The starting design is an antibody Fv set against a fatty-acyl-CoA synthase from the Terrabacteria group, with its binding loops gathered mainly around a helical stretch near the target's C-terminus.

Target: MIITGGENVYSPEVERVLAEHPDVADVAVIGVPDDRWGESVKAVVQPVDGHSLDPDDLVAYARRRLAGYKVPRSIDVVAEMPRNATGKILKKVLRHPYWPDRAI

Starting design: VH: QVQLVQSGAEVKKPGSSVKVSCKASGGSFSSRTYHWVRQAPGQGLEWMGIIFPEVGYTYYNQRFKGRVTITADESTSTAYMELSSLRSEDTAVYYCARSGERGGSSSAIDVWGQGTLVTVSS VL: DIVMTQTPLSLSVTPGQPASISCRSSQSLLLPLGRNLLHWYLQKPGQSPQLLIYEASNRASGVPDRFSGSGSGTDFTLKISRVEAEDVGVYYCMQGLQMPITFGQGTKLEIK

In silico complex, binder last:
């Protein structure tokens, strides 16, 4: 669960909406740090093979189907999702660059 | 504090494989990420791949065309890199490195091993 | 892949004088919160690389304050306010945003 601006966002709800987009082969929704909102919603998407995917088009698509605070504030398009041996997407790997270690 | 100690230098023939070890001490092993980076004589740094030991995920630089395998043994706090089908251009110093605590960023490499020279003689 | 381009590739500096090294990335390295996943390393002769600057502008622990980093997005600069003999080596920028992780070509700093 992602908490943005005091609102709860359930990543599966956003993932389900984005996965219905015809150019999206797979999607993972994560929270990333945000000074204004605490967390912000980020979608990491893998396009269908041979398709291109415009992040602005995907945001517009989500805006028509989700409450505004649930709409991703950022989208990363990736060629390949990180998965374990059973095919499950590893959100820990996706979150890795965004969440600092316990450093000062 | 945190140290990465690598196995010793190796001399290899073309077509063989090498496996370099990297033992971590003085910190948590499985919650960190470990990189392998090589440097040919007189050349720059070339990133080979990364492992997330906690989840067993690896990602490799495609330049190696599946010749590299990175593994980790949590019980010994040791990462390994194996490079197969060796060629003379694989002669380099191979570094293990950790992203981590001192850098203040999960993406920054903050601790490097001493390096392992691998010489592929033709 | 994100291409990292350093200039100059070689730099010869009189002791006590400033030095400046540029690094450009082919894509923005800027994240939310104003963070830039660009890091600087020094490799002294015969040694492993060591972290100097993380996230564009933060000095790593133990790094003297004569080293500073600046820039955002695609353009970054490492500055040494007063070069000392111990600063000799090769300086690398590195992007930590995307796999594969990529380095600049390196900038060799020498003393005149």
């Amino acid at each position: 669960m992602i908490i943005t601006g005091g609102e709860n966002v359930y990543s599966p709800e956003v993932e389900r909406v984005l996965a219905e987009h015809p150019d999206v082969a797979d999607v993972a929704v994560i929270g990333v740090p945000d000074d204004r909102w605490g967390e912000s919603v980020k979608a990491v998407v893998q396009p269908v093979d041979g398709h291109s995917l415009d992040p602005d088009d995907l945001v517009a698509y989500a805006r028509r189907r989700l409450a505004g605070y649930k709409v991703p504030r950022s989208i990363d398009v990736v060629a390949e999702m990180p998965r374990n041996a059973t095919g499950k997407i590893l959100k820990k790997v996706l979150r890795h660059p965004y969440w600092p270690d316990r450093a000062i | 504090q945190v140290q990465l100690v690598q196995s010793g230098a190796e001399v290899k023939k073309p077509g063989s494989s090498v496996k370099v070890s990297c033992k971590a001490s003085g910190g948590s092993f499985s919650s960190r990420t470990y990189h392998w980076v090589r440097q040919a004589p007189g050349q720059g740094l070339e990133w080979m791949g990364i492992i997330f030991p906690e989840v067993g995920y690896t990602y490799y630089n495609q330049r190696f065309k599946g010749r590299v395998t990175i593994t980790a043994d949590e019980s010994t706090s040791t990462a390994y890199m194996e490079l197969s089908s060796l060629r003379s251009e694989d002669t380099a110093v191979y570094y293990c490195a950790r992203s981590g605590e001192r850098g203040g960023s999960s993406s920054a490499i903050d601790v490097w091993g001493q390096g392992t020279l691998v010489t592929v003689s033709s | 892949d994100i291409v990292m381009t350093q200039t100059p590739l070689s730099l010869s500096v009189t002791p006590g004088q400033p030095a400046s090294i540029s690094c450009r990335s082919s894509q923005s390295l800027l994240l939310p919160l104003g963070r830039n996943l660009l890091h600087w390393y020094l490799q002294k002769p015969g040694q492993s690389p060591q972290l100097l600057i993380y996230e564009a502008s933060n000095r790593a622990s133990g790094v003297p304050d004569r080293f500073s980093g600046s820039g955002s997005g695609t353009d970054f600069t490492l500055k040494i306010s007063r070069v000392e003999a111990e600063d000799v080596g090769v300086y690398y920028c590195m992007q930590g945003l995307q796999m594969p992780i990529t380095f600049g070509q390196g900038t060799k700093l020498e003393i005149k």

All structures and outcomes here are computed, and none has been confirmed by experiment. Numbering runs sequentially along each chain and follows no antibody scheme.

Heavy-chain Phe52, Val55 and Tyr57 cover a nonpolar patch formed by target Pro82, Leu90 and Val93. Heavy-chain Thr33, Phe52 and Ser106 surround target His96, while heavy-chain Arg32 and Glu54 form salt bridges with target Asp101 and Lys92, respectively. The first light-chain loop lies across target Pro97, Tyr98 and the stretch from Pro33 to Asp35. Each variant is built on and compared with the template, meaning the best design so far.

Does the heavy-chain G104M/S107T variant improve predicted binding to the target? Yes, it is an improvement. Gly104 only grazes target Pro100, whereas Met104 and its neighbour Gly103 both make backbone-to-backbone hydrogen bonds with target Asp101. Ser107 has no steady partner, but Thr107, larger by a methyl group, rests on target Pro97. Either replacement could be responsible, and both enter the template.

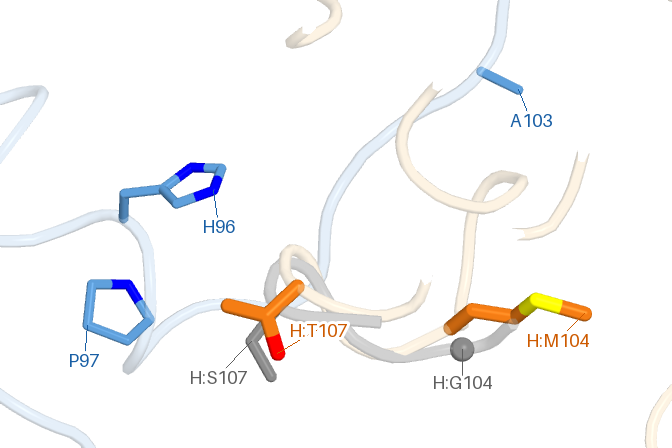
Heavy-chain G104M/S107T near target His96, Pro97 and Ala103, with old side chains in gray, new ones in orange and target residues in blue. Here and below, any dashes link polar atoms that lie close in one sampled model; a bond that most other predictions lack is treated as absent in the text.

Is the heavy-chain M104W variant expected to bind more tightly than the template? No, about as tightly. Methionine's backbone hydrogen bond with target Asp101 gives way to a glancing contact, and the large indole finds no surface to cover. Extra bulk seems to offer nothing here, so Met104 stays.

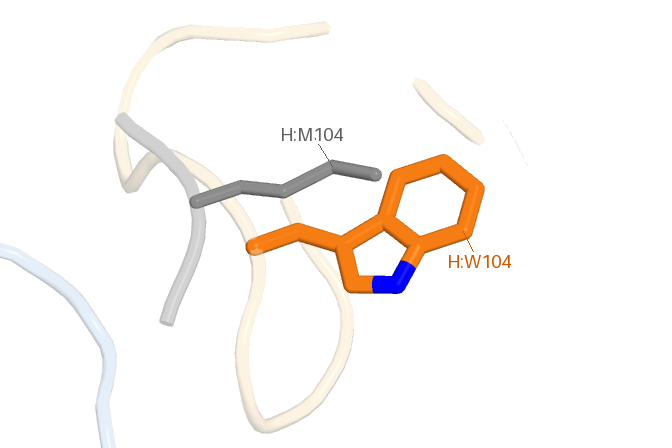
The heavy-chain M104W replacement, with no target residue near enough to be drawn.

Is the heavy-chain S28Y variant predicted to be the better binder? No, it is predicted to be comparable. Serine and tyrosine both lie against Ile104, the target's last residue. The ring reaches no new partner, which may be why it adds little, and Ser28 remains.

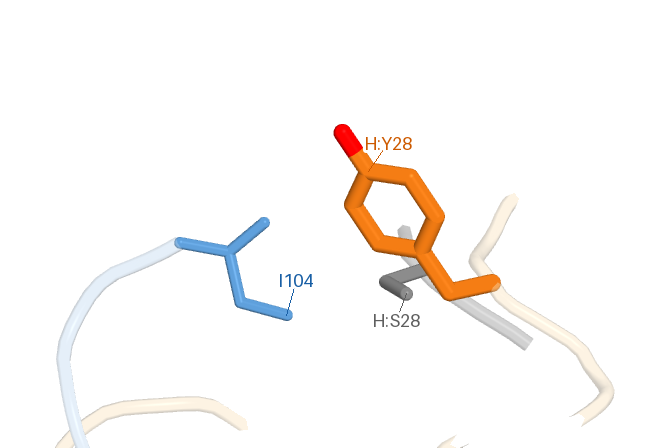
Heavy-chain S28Y beside target Ile104.

Would heavy-chain R32K/light-chain L31I be worth keeping? Yes, predicted binding improves with it. Lysine preserves arginine's salt bridge with target Asp101, and isoleucine sits on target Tyr98 as leucine does, while heavy-chain Gly103 loses its hydrogen bond to target Asp101. These contacts do not explain the gain, and neither replacement can be credited alone. Both are carried forward.

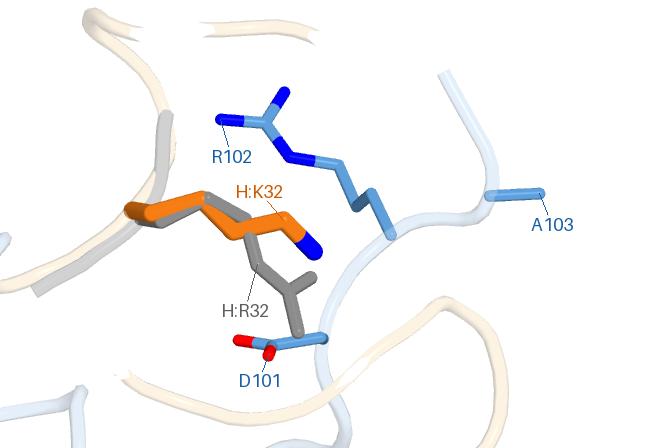
Heavy-chain R32K with target Asp101, Arg102 and Ala103.

Does heavy-chain F52Y/light-chain R35M represent an improvement in modelled binding? No, it is neither better nor worse. Tyr52 covers target Val93 and His96, as phenylalanine does. Met35 trades arginine's hydrogen bond to the backbone of target Tyr98 for nonpolar contact with target Pro100. Elsewhere, light-chain Pro32 gains contact with target Val32 and Asp34, while heavy-chain Ser106 loses its hydrogen bond to target Trp99. Such gains and losses may cancel, and the template is unchanged.

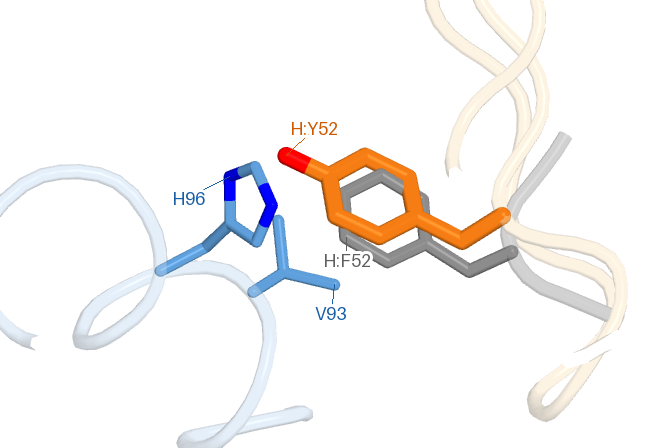
Heavy-chain F52Y next to target Val93 and His96.

Is the heavy-chain R102L/S106A variant computed to bind more tightly than the template? No, just about as tightly. Heavy-chain Arg102 leans on target Ala103, and the leucine meets target Asp101 instead. Ala106 keeps the hydrogen bond from its own backbone to target His96 but lacks the hydroxyl that bonds to the backbone of target His96 and Trp99. That hydroxyl appears dispensable, unless the leucine makes up for it. Neither replacement is kept.

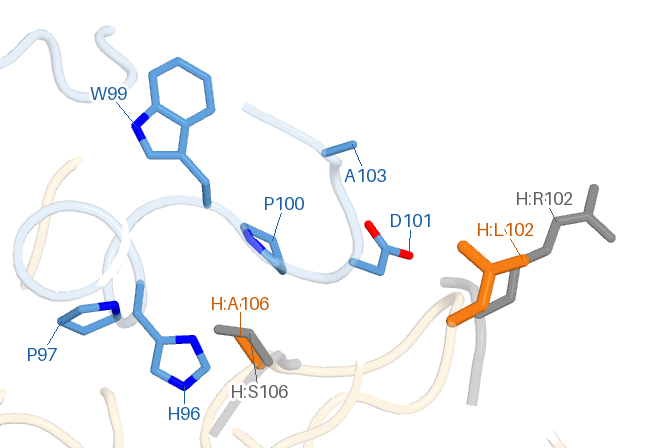
Heavy-chain R102L/S106A among target His96, Pro97, Trp99, Pro100, Asp101 and Ala103.

Is heavy-chain K32Y/light-chain L30S predicted to make the better binder? No, a comparable one. Tyr32 gives up the salt bridge with target Asp101 and finds no lasting contact, while light-chain position 30 has no steady partner as either leucine or serine. The salt bridge therefore seems inessential, although new contacts, such as light-chain Arg35 against target Pro100, may offset its loss. The template stands.

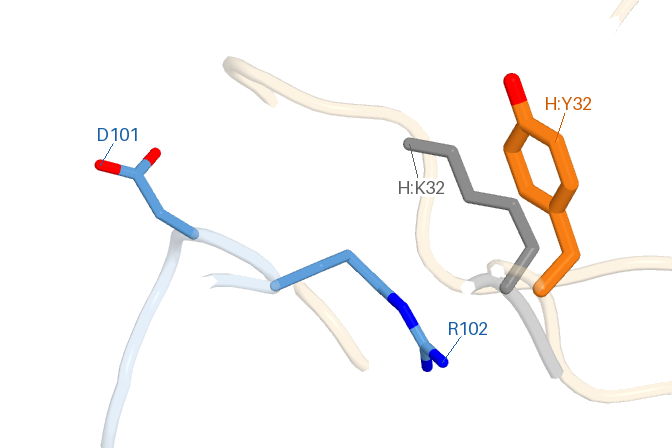
Heavy-chain K32Y near target Asp101 and Arg102.

If heavy-chain G103L were adopted, would it be worth keeping? Not especially; predicted binding hardly changes. Glycine and leucine each merely brush target Asp101. The loop apparently has room for a side chain here but gains nothing from a nonpolar one, so Gly103 is retained.

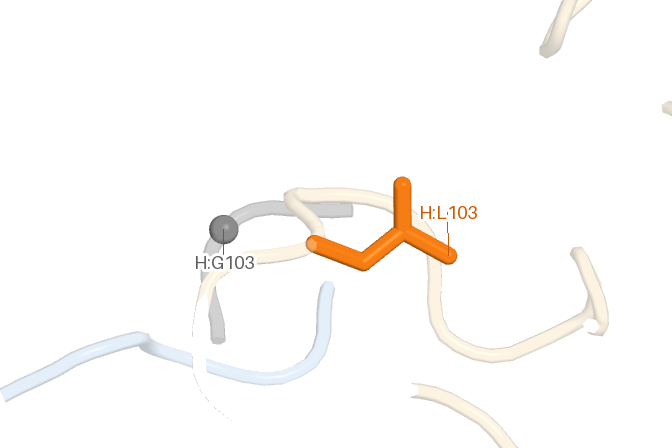
The heavy-chain G103L replacement, with no target residue within drawing range.

Does the light-chain R35W variant improve computed binding? Yes, it does. Arginine's hydrogen bond to the backbone of target Tyr98 is exchanged for tryptophan lying against target Pro100. Heavy-chain Thr33 and Ser106 also settle onto target His96, and light-chain Pro32 meets target Val32, though light-chain Leu33 leaves target Asp34 and Asp35. A flat aromatic face suits a proline ring. Methionine also reaches this proline, with no net gain when paired with heavy-chain F52Y, so the indole's breadth may be what counts. Trp35 joins the template.

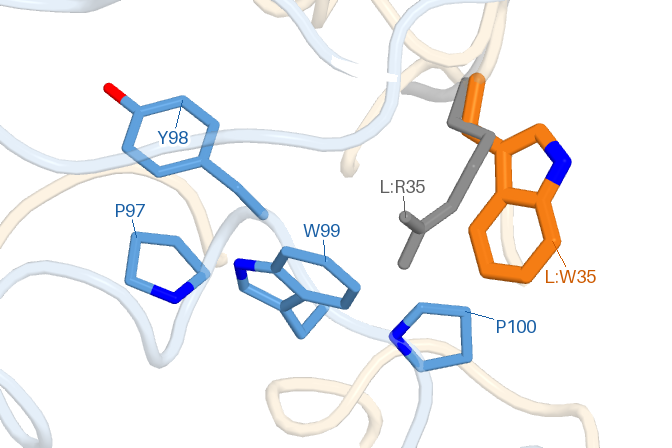
Light-chain R35W alongside target Pro97, Tyr98, Trp99 and Pro100.

Is the light-chain I31Q variant expected to bind more tightly than the template? No, far less tightly. Ile31 presses against target Tyr98, and with glutamine the antibody cannot be placed reliably, so no new contacts can be read. Since leucine and isoleucine both fit here, a polar amide is probably a poor substitute for their hydrocarbon surface. Ile31 stays.

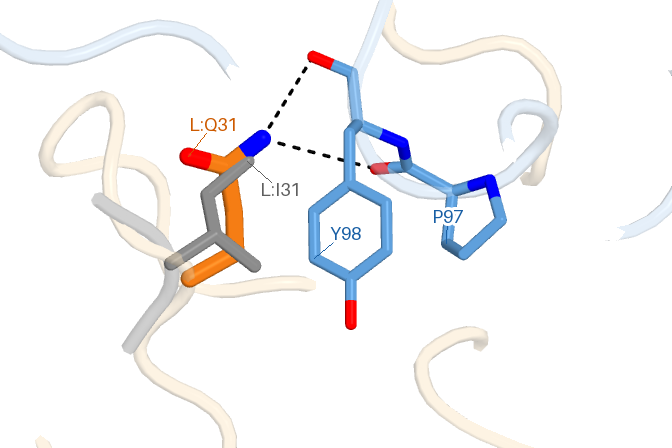
Light-chain I31Q beside target Pro97 and Tyr98.

Is the heavy-chain F52T/S106F variant predicted to be the better binder? No, it is predicted to be much worse. In the template, Phe52 spans target Val93 and His96, and Ser106 tucks against that histidine while bonding to the backbone of target Trp99. The variant's position on the target is uncertain. Threonine may leave a gap, phenylalanine may crowd a tight space, or both, and the pair is dropped.

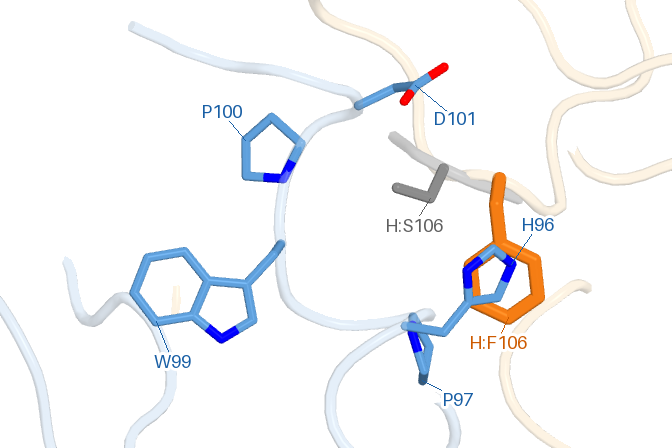
Heavy-chain S106F overlaid on the template's pose, with target His96, Pro97, Trp99, Pro100 and Asp101.

Would heavy-chain Y57L be worth adopting? No, predicted binding declines sharply with it. Tyr57 bridges target Pro82, Leu90 and Val93, whereas the leucine variant yields no trustworthy complex. Leucine is hydrophobic too, so this patch seems to need something more, plausibly the reach and flat shape of the ring. The template keeps Tyr57.

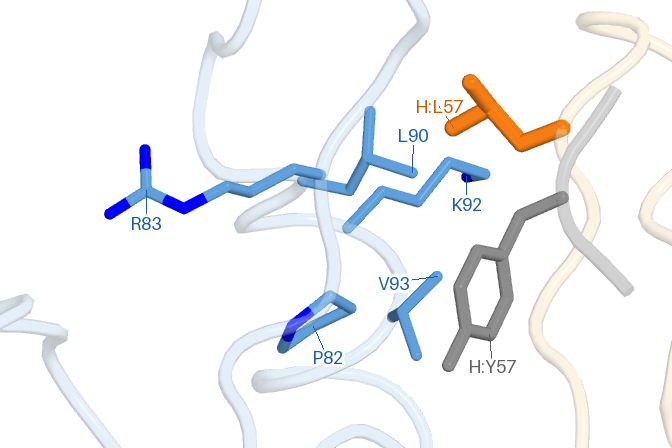
Heavy-chain Y57L with target Pro82, Arg83, Leu90, Lys92 and Val93.

Does heavy-chain S106G/light-chain L97V represent an improvement in predicted binding? No, a large regression. Gly106 makes a backbone hydrogen bond to target His96 but loses serine's packing there and its bond to target Trp99. Light-chain Leu97 reaches target Tyr98, while the shorter valine only skims target Pro97. A more flexible heavy-chain loop and a less covered tyrosine are both plausible causes, and neither replacement goes forward.

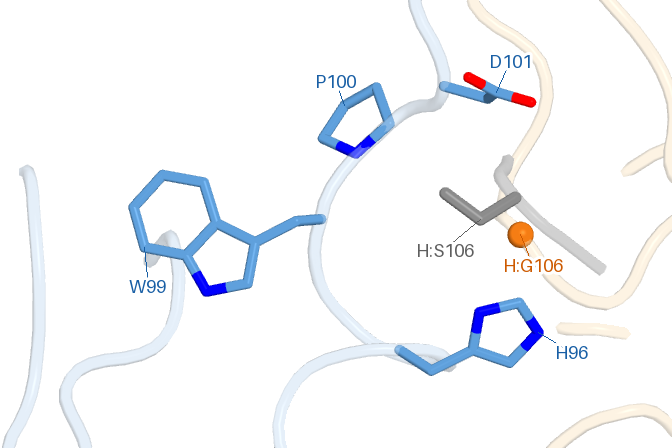
Heavy-chain S106G near target His96, Trp99, Pro100 and Asp101.

Is heavy-chain S106G/light-chain L33D modelled to bind more tightly than the template? No, much less tightly. No dependable arrangement emerges for this variant. In the template, Leu33 touches target Pro33 and Pro100 and shares a backbone hydrogen bond with the former. Aspartate would bring a negative charge to these nonpolar rings, close to target Asp34 and Asp35. Glycine again removes the serine side chain from target His96, but it is never tried alone, so its share of the loss is unknown. The template holds.

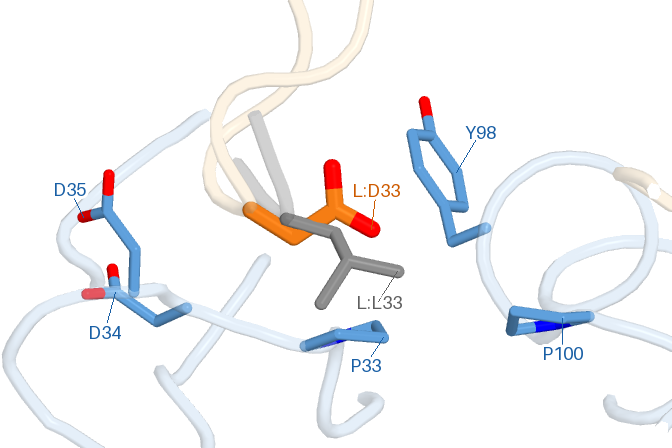
Light-chain L33D among target Pro33, Asp34, Asp35, Tyr98 and Pro100.

Is the light-chain I31Y/G34K variant predicted to be the better binder? No, a far worse one. The template's Ile31 rests on target Tyr98 and its Gly34 just grazes target Asp35, but the variant's contacts are too uncertain to describe. Tyrosine may be too bulky for isoleucine's place, or the loop may need a backbone shape that favors glycine, whatever attraction lysine has for the aspartate. Both are set aside.

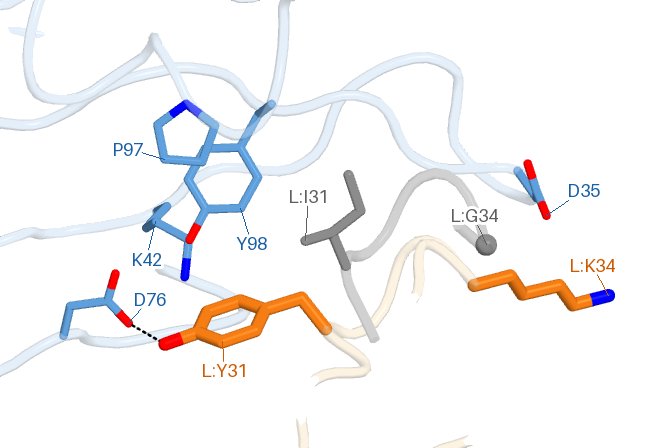
Light-chain I31Y/G34K with target Asp35, Lys42, Asp76, Pro97 and Tyr98.

The best design overall carries heavy-chain R32K/G104M/S107T and light-chain L31I/R35W. Its predicted binding is far better than that of the starting design, and its interface is modelled with confidence.

Final design: VH: QVQLVQSGAEVKKPGSSVKVSCKASGGSFSSKTYHWVRQAPGQGLEWMGIIFPEVGYTYYNQRFKGRVTITADESTSTAYMELSSLRSEDTAVYYCARSGERGMSSTAIDVWGQGTLVTVSS VL: DIVMTQTPLSLSVTPGQPASISCRSSQSLLIPLGWNLLHWYLQKPGQSPQLLIYEASNRASGVPDRFSGSGSGTDFTLKISRVEAEDVGVYYCMQGLQMPITFGQGTKLEIK

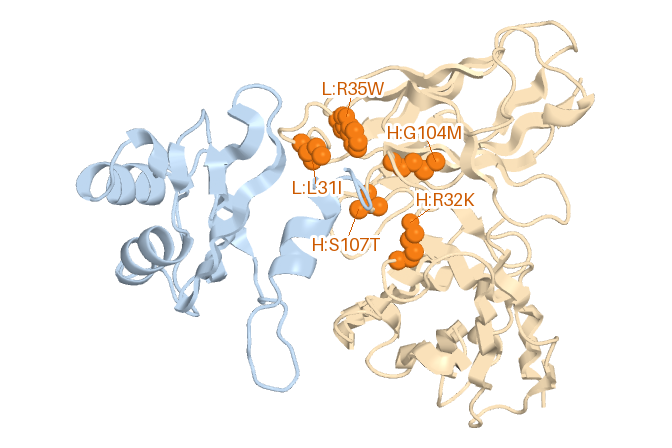
The whole final complex, with the target in pale blue, the antibody in pale orange and side chains that differ from the start as orange spheres.

Against this target, the predictions favor well-fitted nonpolar contact in two areas. On the heavy-chain side, they favor Tyr57 over target Pro82, Leu90 and Val93, and an aromatic ring at position 52 over target Val93 and His96. On the light-chain side, they favor branched hydrocarbons, Ile31 and Leu97, on target Tyr98, with Leu33 and the broad ring of Trp35 on target Pro100. Between these areas, the best design places a small side chain at heavy-chain position 106 beside target His96, heavy-chain Thr107 on target Pro97, and the backbone of heavy-chain Met104 against target Asp101. Heavy-chain Lys32 and Glu54 supply salt bridges, though the first appears replaceable.

Single replacements give the clearest guidance: keep tryptophan at light-chain position 35, and avoid glutamine at light-chain position 31 or leucine at heavy-chain position 57. Paired replacements warn more tentatively against glycine or a bulky ring at heavy-chain position 106, smaller residues at heavy-chain position 52 or light-chain position 97, and a ring at light-chain position 31 or charges at its neighbours 33 and 34. Further bulk at heavy-chain positions 28, 103 and 104 brings no predicted benefit.